The starting design was a 122-residue nanobody set against the ubiquitin fusion degradation protein of Camellia sinensis. Both chains are numbered sequentially, without an antibody numbering scheme.

Target: MDNHDSYEQHYFCHHTDMPNLDNGDKIIMPLSSLDRLTSLKIDYPMLLETLNPKTGRVSHCGVLEFTAEEGNIYTPRWMMKNMGLEEGDVVLIKSASLPKGTYIKLQPHKKEFVELSNPKALLEAKLRNFSCLSTSDTIMLMHNNKKFYIDVVQTKPGFVISVIETDCEVDFAIPLDCTEPENQFDRRL

Starting nanobody: QVQLQESGGGLVQAGGSLRLSCAASGNIFSINPAGWYRQAPGKEREFVAGIPKSREIEYADSVKGRFTISRDNAKNTVYLQMNSLKPEDTAVYYCAVMLRFRDDVGPRGFYWGQGTQVTVSS

A model of the two together, with the target as the first chain:
């Protein structure tokens, strides 16, 4: 196989109770997928596009490990919800090339997140478990046994970026549970 | 349910111009980030131009000064004006939209169109 085409394969999608899977955006794939990705010369970091064929929704992810039973992948529960995927649904996985991000704008759902003592430092620590961020996604961060949901309002460059080993500038929009006019200012153009 | 349809591709000589259009089946471009990606044979899909909800339009470095993205909310259409085309611009061009979550639970996520071929001959 001397064509450098992208990887493409269907899998049955599952969630799991594995604690660290839900803390990021990485999936568990079978060993055969590592063999095939390597034969296609797709090197680390391995970034992937996920497509739900029923809805047409697309997202992006990384890979945590290659230990899934053949024909199956395991995904974070928050990603399945965003994608409209249920246990056992078919998902299409493709290789992806994403630029390193330079900027993200995030909108926490609740003001409690921005009232933490150092929300940027917390975000940086938690984003080490993420490979990608996509504009319009909602991500979940666990801190002190609380779930914090955060919308990705904007990324640069483009709508989907790699966050692996990158120094992104981070801005926070006004939290969703506030009645601030920031959204009105964003619409002035 | 979200349908994006690109048009305006074709064959053009180097130095020429094309205008791509992306029409949506619903009023989605007025409030959602939208843009264009392209994929040349044997290459990964890459970002070309985007209109975020804010005023800050973004272009890939390779197209700055030559391409202009715009939006017509009344026609629910996003455009890509491509000037000074080069053979390196040859690709399938894809419209993209990033739907946002709403309180009444609407569709969310990244959606692609089917693509339109642009071929620039030397």
């Amino acid at each position: 196989m001397d064509n450098h085409d992208s990887y493409e394969q269907h899998y049955f999608c599952h969630h799991t109770d594995m604690p660290n899977l839900d803390n990021g955006d990485k999936i568990i794939m079978p060993l055969s997928s590592l063999d095939r990705l390597t034969s296609l010369k797709i090197d680390y970091p391995m970034l992937l596009e996920t497509l739900n064929p029923k809805t047409g929704r697309v997202s992006h992810c990384g890979v945590l490990e290659f230990t899934a039973e053949e024909g199956n992948i395991y995904t974070p529960r928050w990603m399945m919800k965003n994608m409209g995927l249920e246990e056992g649904d078919v998902v299409l996985i493709k290789s992806a090339s994403l630029p390193k991000g330079t900027y993200i704008k995030l909108q926490p759902h609740k003001k409690e997140f921005v009232e933490l003592s150092n929300p940027k430092a917390l975000l940086e620590a938690k984003l080490r478990n993420f490979s990608c961020l996509s504009t319009s996604d909602t991500i979940m961060l666990m801190h002190n046994n609380k779930k914090f949901y955060i919308d990705v309002v904007q990324t640069k460059p483009g709508f989907v970026i790699s966050v692996i080993e990158t120094d992104c500038e981070v801005d926070f929009a006004i939290p969703l549970d506030c009645t601030e006019p920031e959204n009105q200012f964003d619409r002035r153009l | 349910q979200v349908q994006l349809q690109e048009s305006g591709g074709g064959l053009v000589q180097a130095g020429g111009s094309l205008r791509l259009s992306c029409a949506a089946s619903g009023n989605i471009f007025s409030i959602n980030p939208a843009g264009w990606y392209r994929q040349a044979p044997g290459k990964e899909r890459e970002f070309v131009a985007g209109i975020p909800k804010s005023r800050e339009i973004e272009y890939a470095d390779s197209v700055k000064g030559r391409f202009t993205i715009s939006r017509d909310n009344a026609k629910n259409t996003v455009y890509l004006q491509m000037n000074s085309l080069k053979p390196e611009d040859t690709a399938v061009y894809y419209c993209a939209v990033m739907l946002r979550f709403r309180d009444d639970v609407g569709p969310r996520g990244f959606y692609w169109g089917q693509g339109t071929q642009v071929t620039v001959s030397s």

The binder sat around the target's Pro157–Phe159 loop, with Pro33, Tyr37 and Met98 against Phe159 and Phe47 and Glu58 at Gly158. In CDR3, Phe110 and Tyr111 lay along the target's Gly56–Val58 strand. Every structure and outcome here reflects a computer model's view of the interface, and none was measured.

Relative to the starting design, swapping methionine 98 to isoleucine in CDR3 seemed to strongly favor predicted complex formation. Met98 had packed on the target's Thr135 and Phe159 and made a backbone hydrogen bond to Ser136. Ile98 packed on all three in a shifted pose, so a stiffer, branched side chain may fit this patch better. The variant became the incumbent.

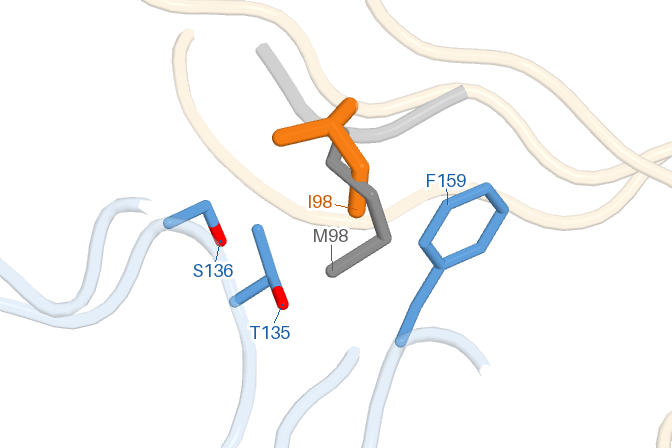
Methionine 98 to isoleucine beside target Thr135, Ser136 and Phe159, with the old side chain gray, the new one orange and target residues blue. Here and below, any dashes link polar atoms that lie close in one sampled model; a bond that most other predictions lack is treated as absent in the text.

Two CDR3 swaps, valine 105 to proline and arginine 108 to lysine, left predicted binding about as it was. Position 105 made no steady contact either way. Lys108 kept the hydrogen bond to target Arg57, which ran through the binder's backbone and presumably needed no particular side chain. The incumbent stayed.

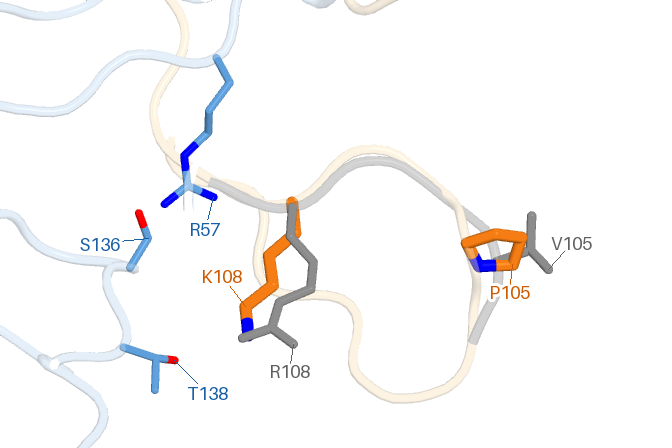
Arginine 108 to lysine and valine 105 to proline, with target Arg57, Ser136 and Thr138.

With lysine 53 to arginine in CDR2 and arginine 102 to serine in CDR3, predicted recognition was poorer than in the incumbent. Position 53 had no steady contact before or after. Ser102 lost the salt bridge to target Asp151, a plausible cost, though the swaps were not separated. Neither was kept.

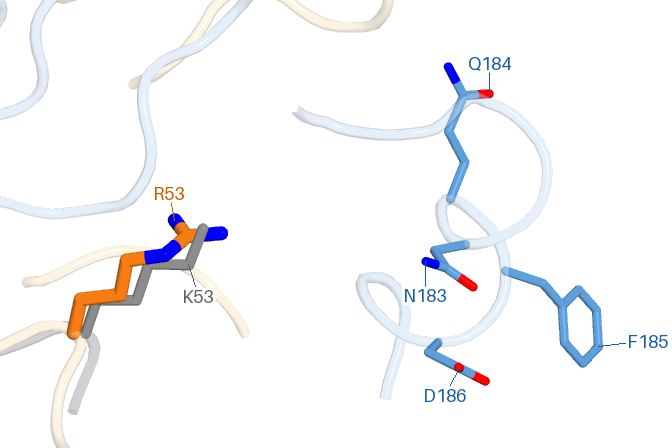
Lysine 53 to arginine, with target Asn183, Gln184, Phe185 and Asp186.

The variant with alanine 34 to leucine in CDR1 and serine 54 to asparagine in CDR2 was expected to bind much more weakly and was dropped. Asn54 gained a hydrogen bond to target Gln154, while Leu34, like the alanine, only grazed Phe159. The pose moved, and binder Trp112 lost its packing on target Glu49. The leucine's bulk may have been hard to accommodate.

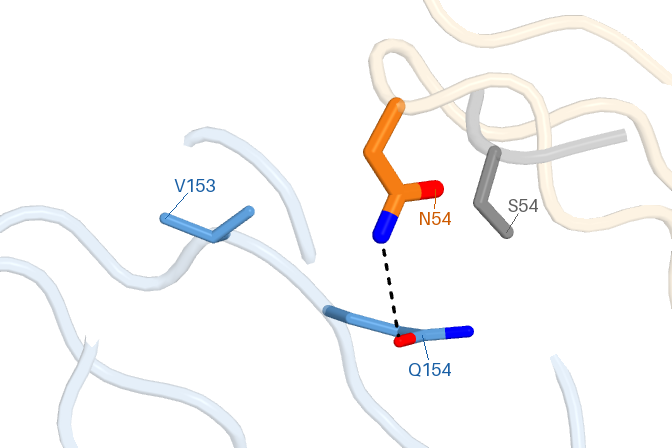
Serine 54 to asparagine, with target Val153 and Gln154.

Against the incumbent, glutamate 58 to aspartate in CDR2 with phenylalanine 110 to leucine seemed to disfavor modelled complex formation. The shorter Asp58 lost the packing on target Pro157 and the hydrogen bond to the Gly158 backbone. Leu110 still held target Val58 but no longer reached Phe159. Either loss of reach could have mattered, and both swaps were discarded.

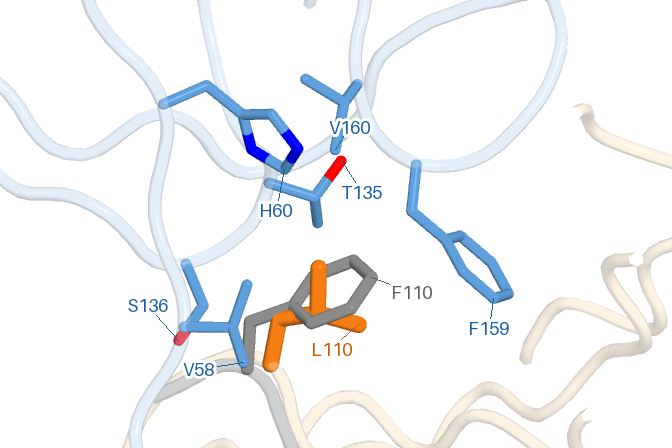
Phenylalanine 110 to leucine, with target Val58, His60, Thr135, Ser136, Phe159 and Val160.

In CDR1, isoleucine 31 to glycine with proline 33 to isoleucine left predicted binding essentially unchanged. Gly31 gave up packing on target Asp186, while Ile33 packed on Phe159 as the proline had. The backbone hydrogen bond from binder Phe110 to target Ser136 also disappeared, suggesting it was dispensable. The incumbent remained.

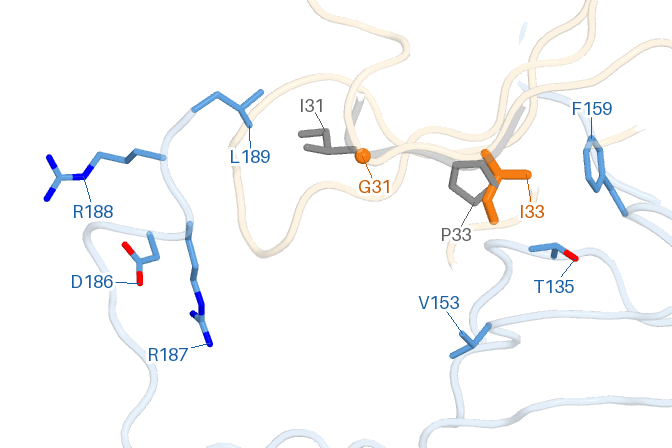
Proline 33 to isoleucine and isoleucine 31 to glycine, with target Thr135, Val153, Phe159 and Asp186 through Leu189.

With glycine 35 to tryptophan in CDR1 and isoleucine 51 to leucine in CDR2, predicted recognition was far poorer. Both original residues had lightly touched target Phe159, and the variant could not be placed reliably. An indole replacing a hydrogen could have crowded that ring, although the leucine's share was unknown. The pair was rejected.

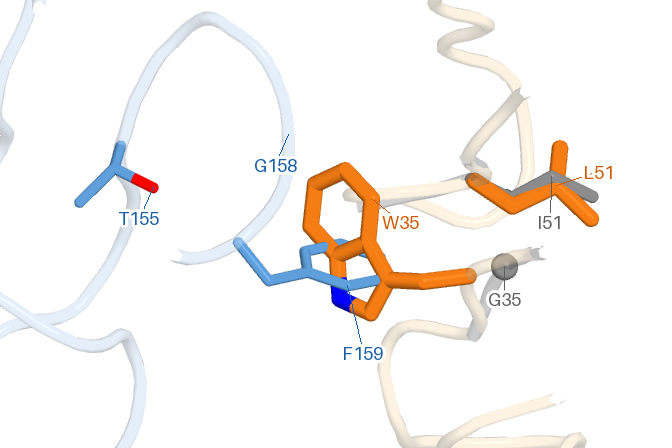
Glycine 35 to tryptophan and isoleucine 51 to leucine, laid onto the earlier design's pose, with target Thr155, Gly158 and Phe159.

The variant carrying alanine 96 to serine and arginine 100 to glutamate in CDR3 was expected to bind far more weakly and was set aside. The polar Ser96 lost the alanine's packing on target Phe159, and Glu100 lost faint contacts with Asp186 and Arg187. As the pose shifted, binder Trp112 let go of target Glu49. Added polarity beside the ring or the charge reversal could have been responsible.

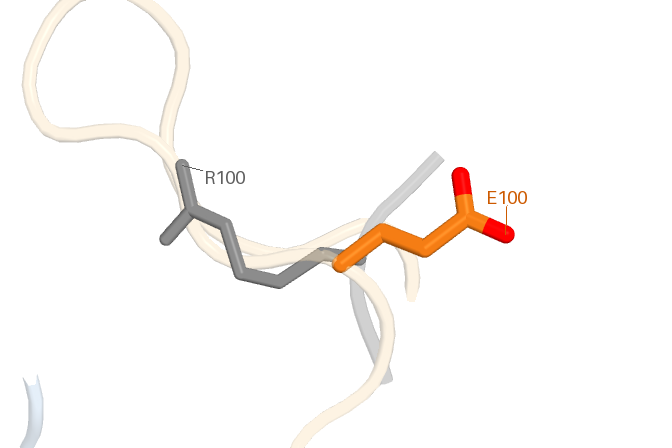
Arginine 100 to glutamate, with the old binder laid onto the new pose and no target residue near enough to draw.

Relative to the incumbent, phenylalanine 101 to leucine in CDR3 appeared to strongly disfavor predicted complex formation and was not kept. Phe101 had only brushed target Asp186, too little to explain the result. Binder Ala96 also lost its packing on target Phe159, so the aromatic ring may have helped shape the loop.

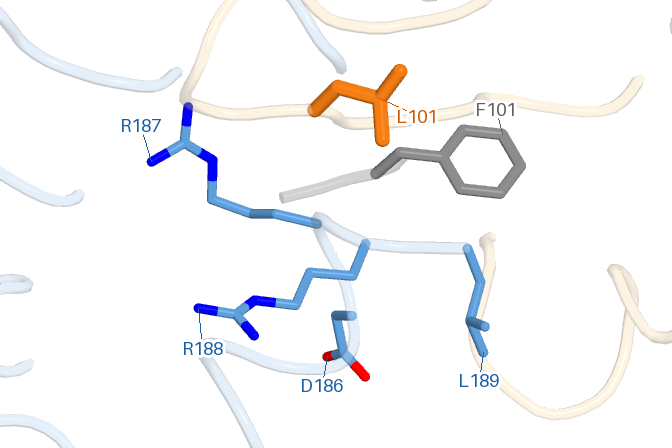
Phenylalanine 101 to leucine, with target Asp186, Arg187, Arg188 and Leu189.

Asparagine 32 to serine in CDR1, together with phenylalanine 110 to glutamate, greatly weakened predicted binding. No dependable pose emerged. Asn32 had made no steady contact, whereas Phe110 had packed on target Val58 and Phe159. Placing a charge on that hydrophobic surface was the likelier cause, though it was not isolated. The incumbent held.

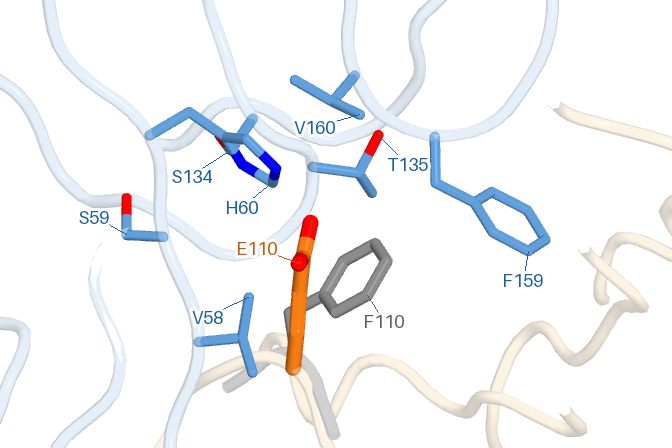
Phenylalanine 110 to glutamate, laid onto the earlier design's pose, with target Val58, Ser59, His60, Ser134, Thr135, Phe159 and Val160.

In the glutamate 58 to tyrosine variant, modelled recognition was much poorer, and the swap was discarded. Glu58 had lain on target Pro157 and hydrogen-bonded to the Gly158 backbone, while the tyrosine variant settled into no trustworthy pose. Taken with the aspartate variant, this suggested that both glutamate's length and its carboxylate suited the loop.

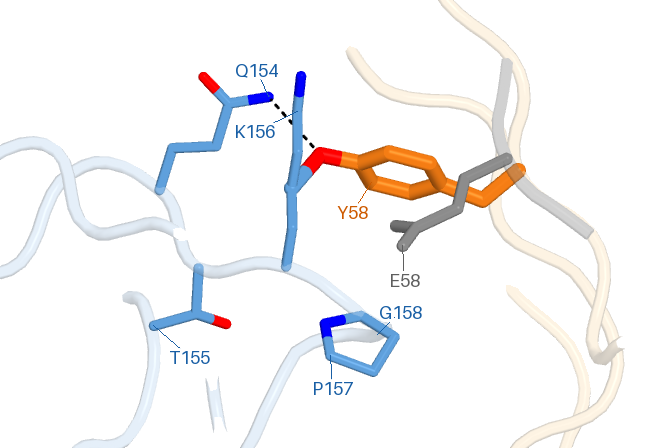
Glutamate 58 to tyrosine, with target Gln154, Thr155, Lys156, Pro157 and Gly158.

The tyrosine 111 to lysine variant was expected to bind far more weakly than the incumbent and was dropped. Tyr111 had packed on target Gly56 and Arg57, and without it the binding position was uncertain. Lysine offered no flat ring and would probably have brought positive charge close to that arginine.

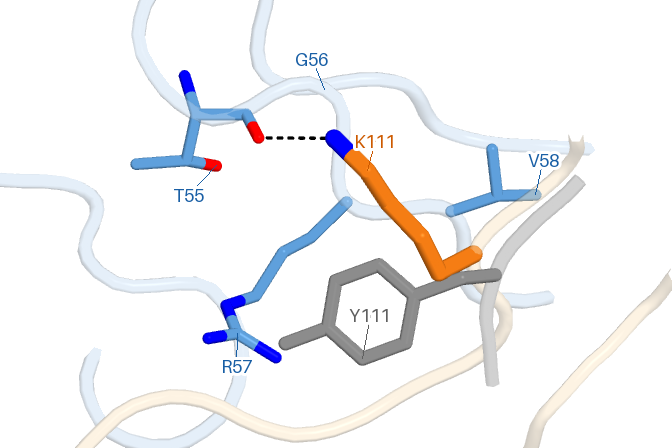
Tyrosine 111 to lysine, with target Thr55, Gly56, Arg57 and Val58.

Compared with the incumbent, proline 52 to leucine in CDR2 with valine 105 to proline seemed to favor predicted complex formation. Leu52 traded packing on target Gln154 for light contact with Gln154, Phe159 and Leu189, while position 105 still had no steady contact. These changes did not clearly explain the gain. Pro105 had appeared in a neutral pair, hinting at the leucine without proving it. Both swaps entered the new incumbent.

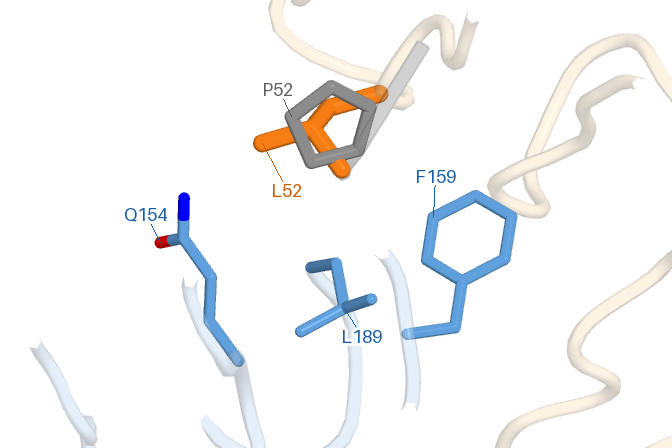
Proline 52 to leucine, with target Gln154, Phe159 and Leu189.

Phenylalanine 101 to tyrosine with glycine 109 to arginine, both in CDR3, sharply weakened predicted binding. Tyr101 lost a faint contact with target Asp151. Arg109 packed against target Arg57, which the glycine had only grazed, bringing like charges together. The pose shifted and binder Ala96 left target Phe159. Repulsion was plausible, but position 101 had already proved sensitive. Neither swap was retained.

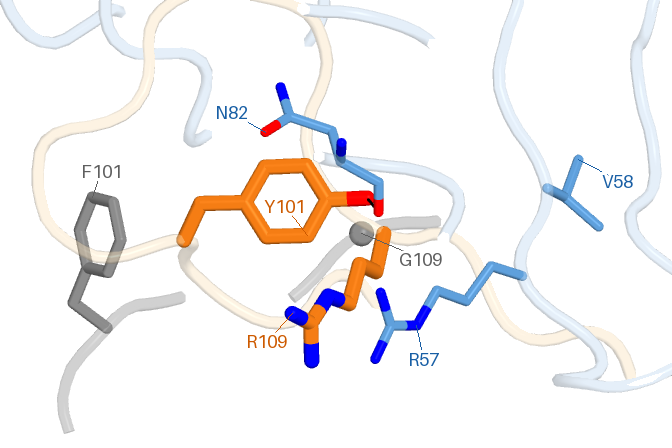
Phenylalanine 101 to tyrosine and glycine 109 to arginine, with the old binder laid onto the new pose, beside target Arg57, Val58 and Asn82.

With serine 54 to aspartate and proline 107 to isoleucine in CDR3, predicted recognition improved over the incumbent. Asp54 lost a slight contact with target Leu189. Ile107 packed on the target's helical Lys81 and Asn82, where the proline had made no steady contact. In the shifted pose, binder Phe101 also packed on target Arg57. The wider footprint may explain the gain, and both swaps were kept.

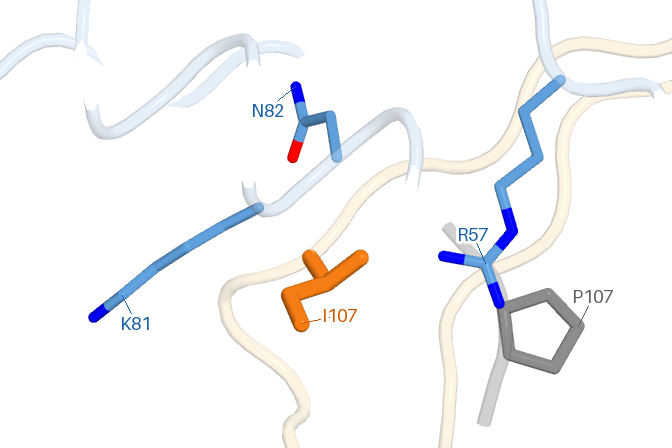
Proline 107 to isoleucine, with the old binder laid onto the new pose, beside target Arg57, Lys81 and Asn82.

That variant was the best overall, carrying Leu52, Asp54, Ile98, Pro105 and Ile107. Its interface was modelled confidently, and its predicted binding was far better than that of the starting design.

Final nanobody: QVQLQESGGGLVQAGGSLRLSCAASGNIFSINPAGWYRQAPGKEREFVAGILKDREIEYADSVKGRFTISRDNAKNTVYLQMNSLKPEDTAVYYCAVILRFRDDPGIRGFYWGQGTQVTVSS

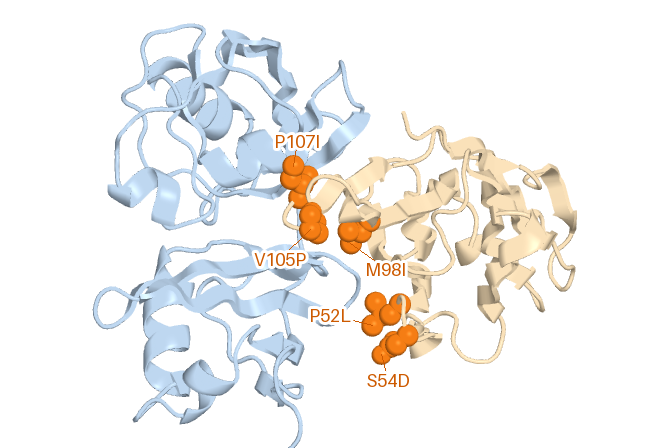
The final complex, with the target pale blue, the binder pale orange and side chains that differ from the start as orange spheres.

The predictions favored a close, nonpolar fit around the target's Phe159 and Thr135, supplied by Ile98, the only gain traced to a single swap, with Pro33 and a small Ala96 alongside. They favored Glu58 at the target's Pro157–Gly158 loop, and aromatic Phe110 and Tyr111 along its Gly56–Val58 strand. Phenylalanine was preferred at binder position 101, while Leu52 and Ile107 added hydrophobic side chains at the edges, each as part of a pair.

The clearest swaps to avoid were tyrosine at binder position 58, leucine at 101 and lysine at 111. Paired swaps also argued, less directly, against bulk at 34 and 35, polarity at 96, an acid at 100 or 110, loss of Arg102, and a new positive charge at 109 facing the target's Arg57.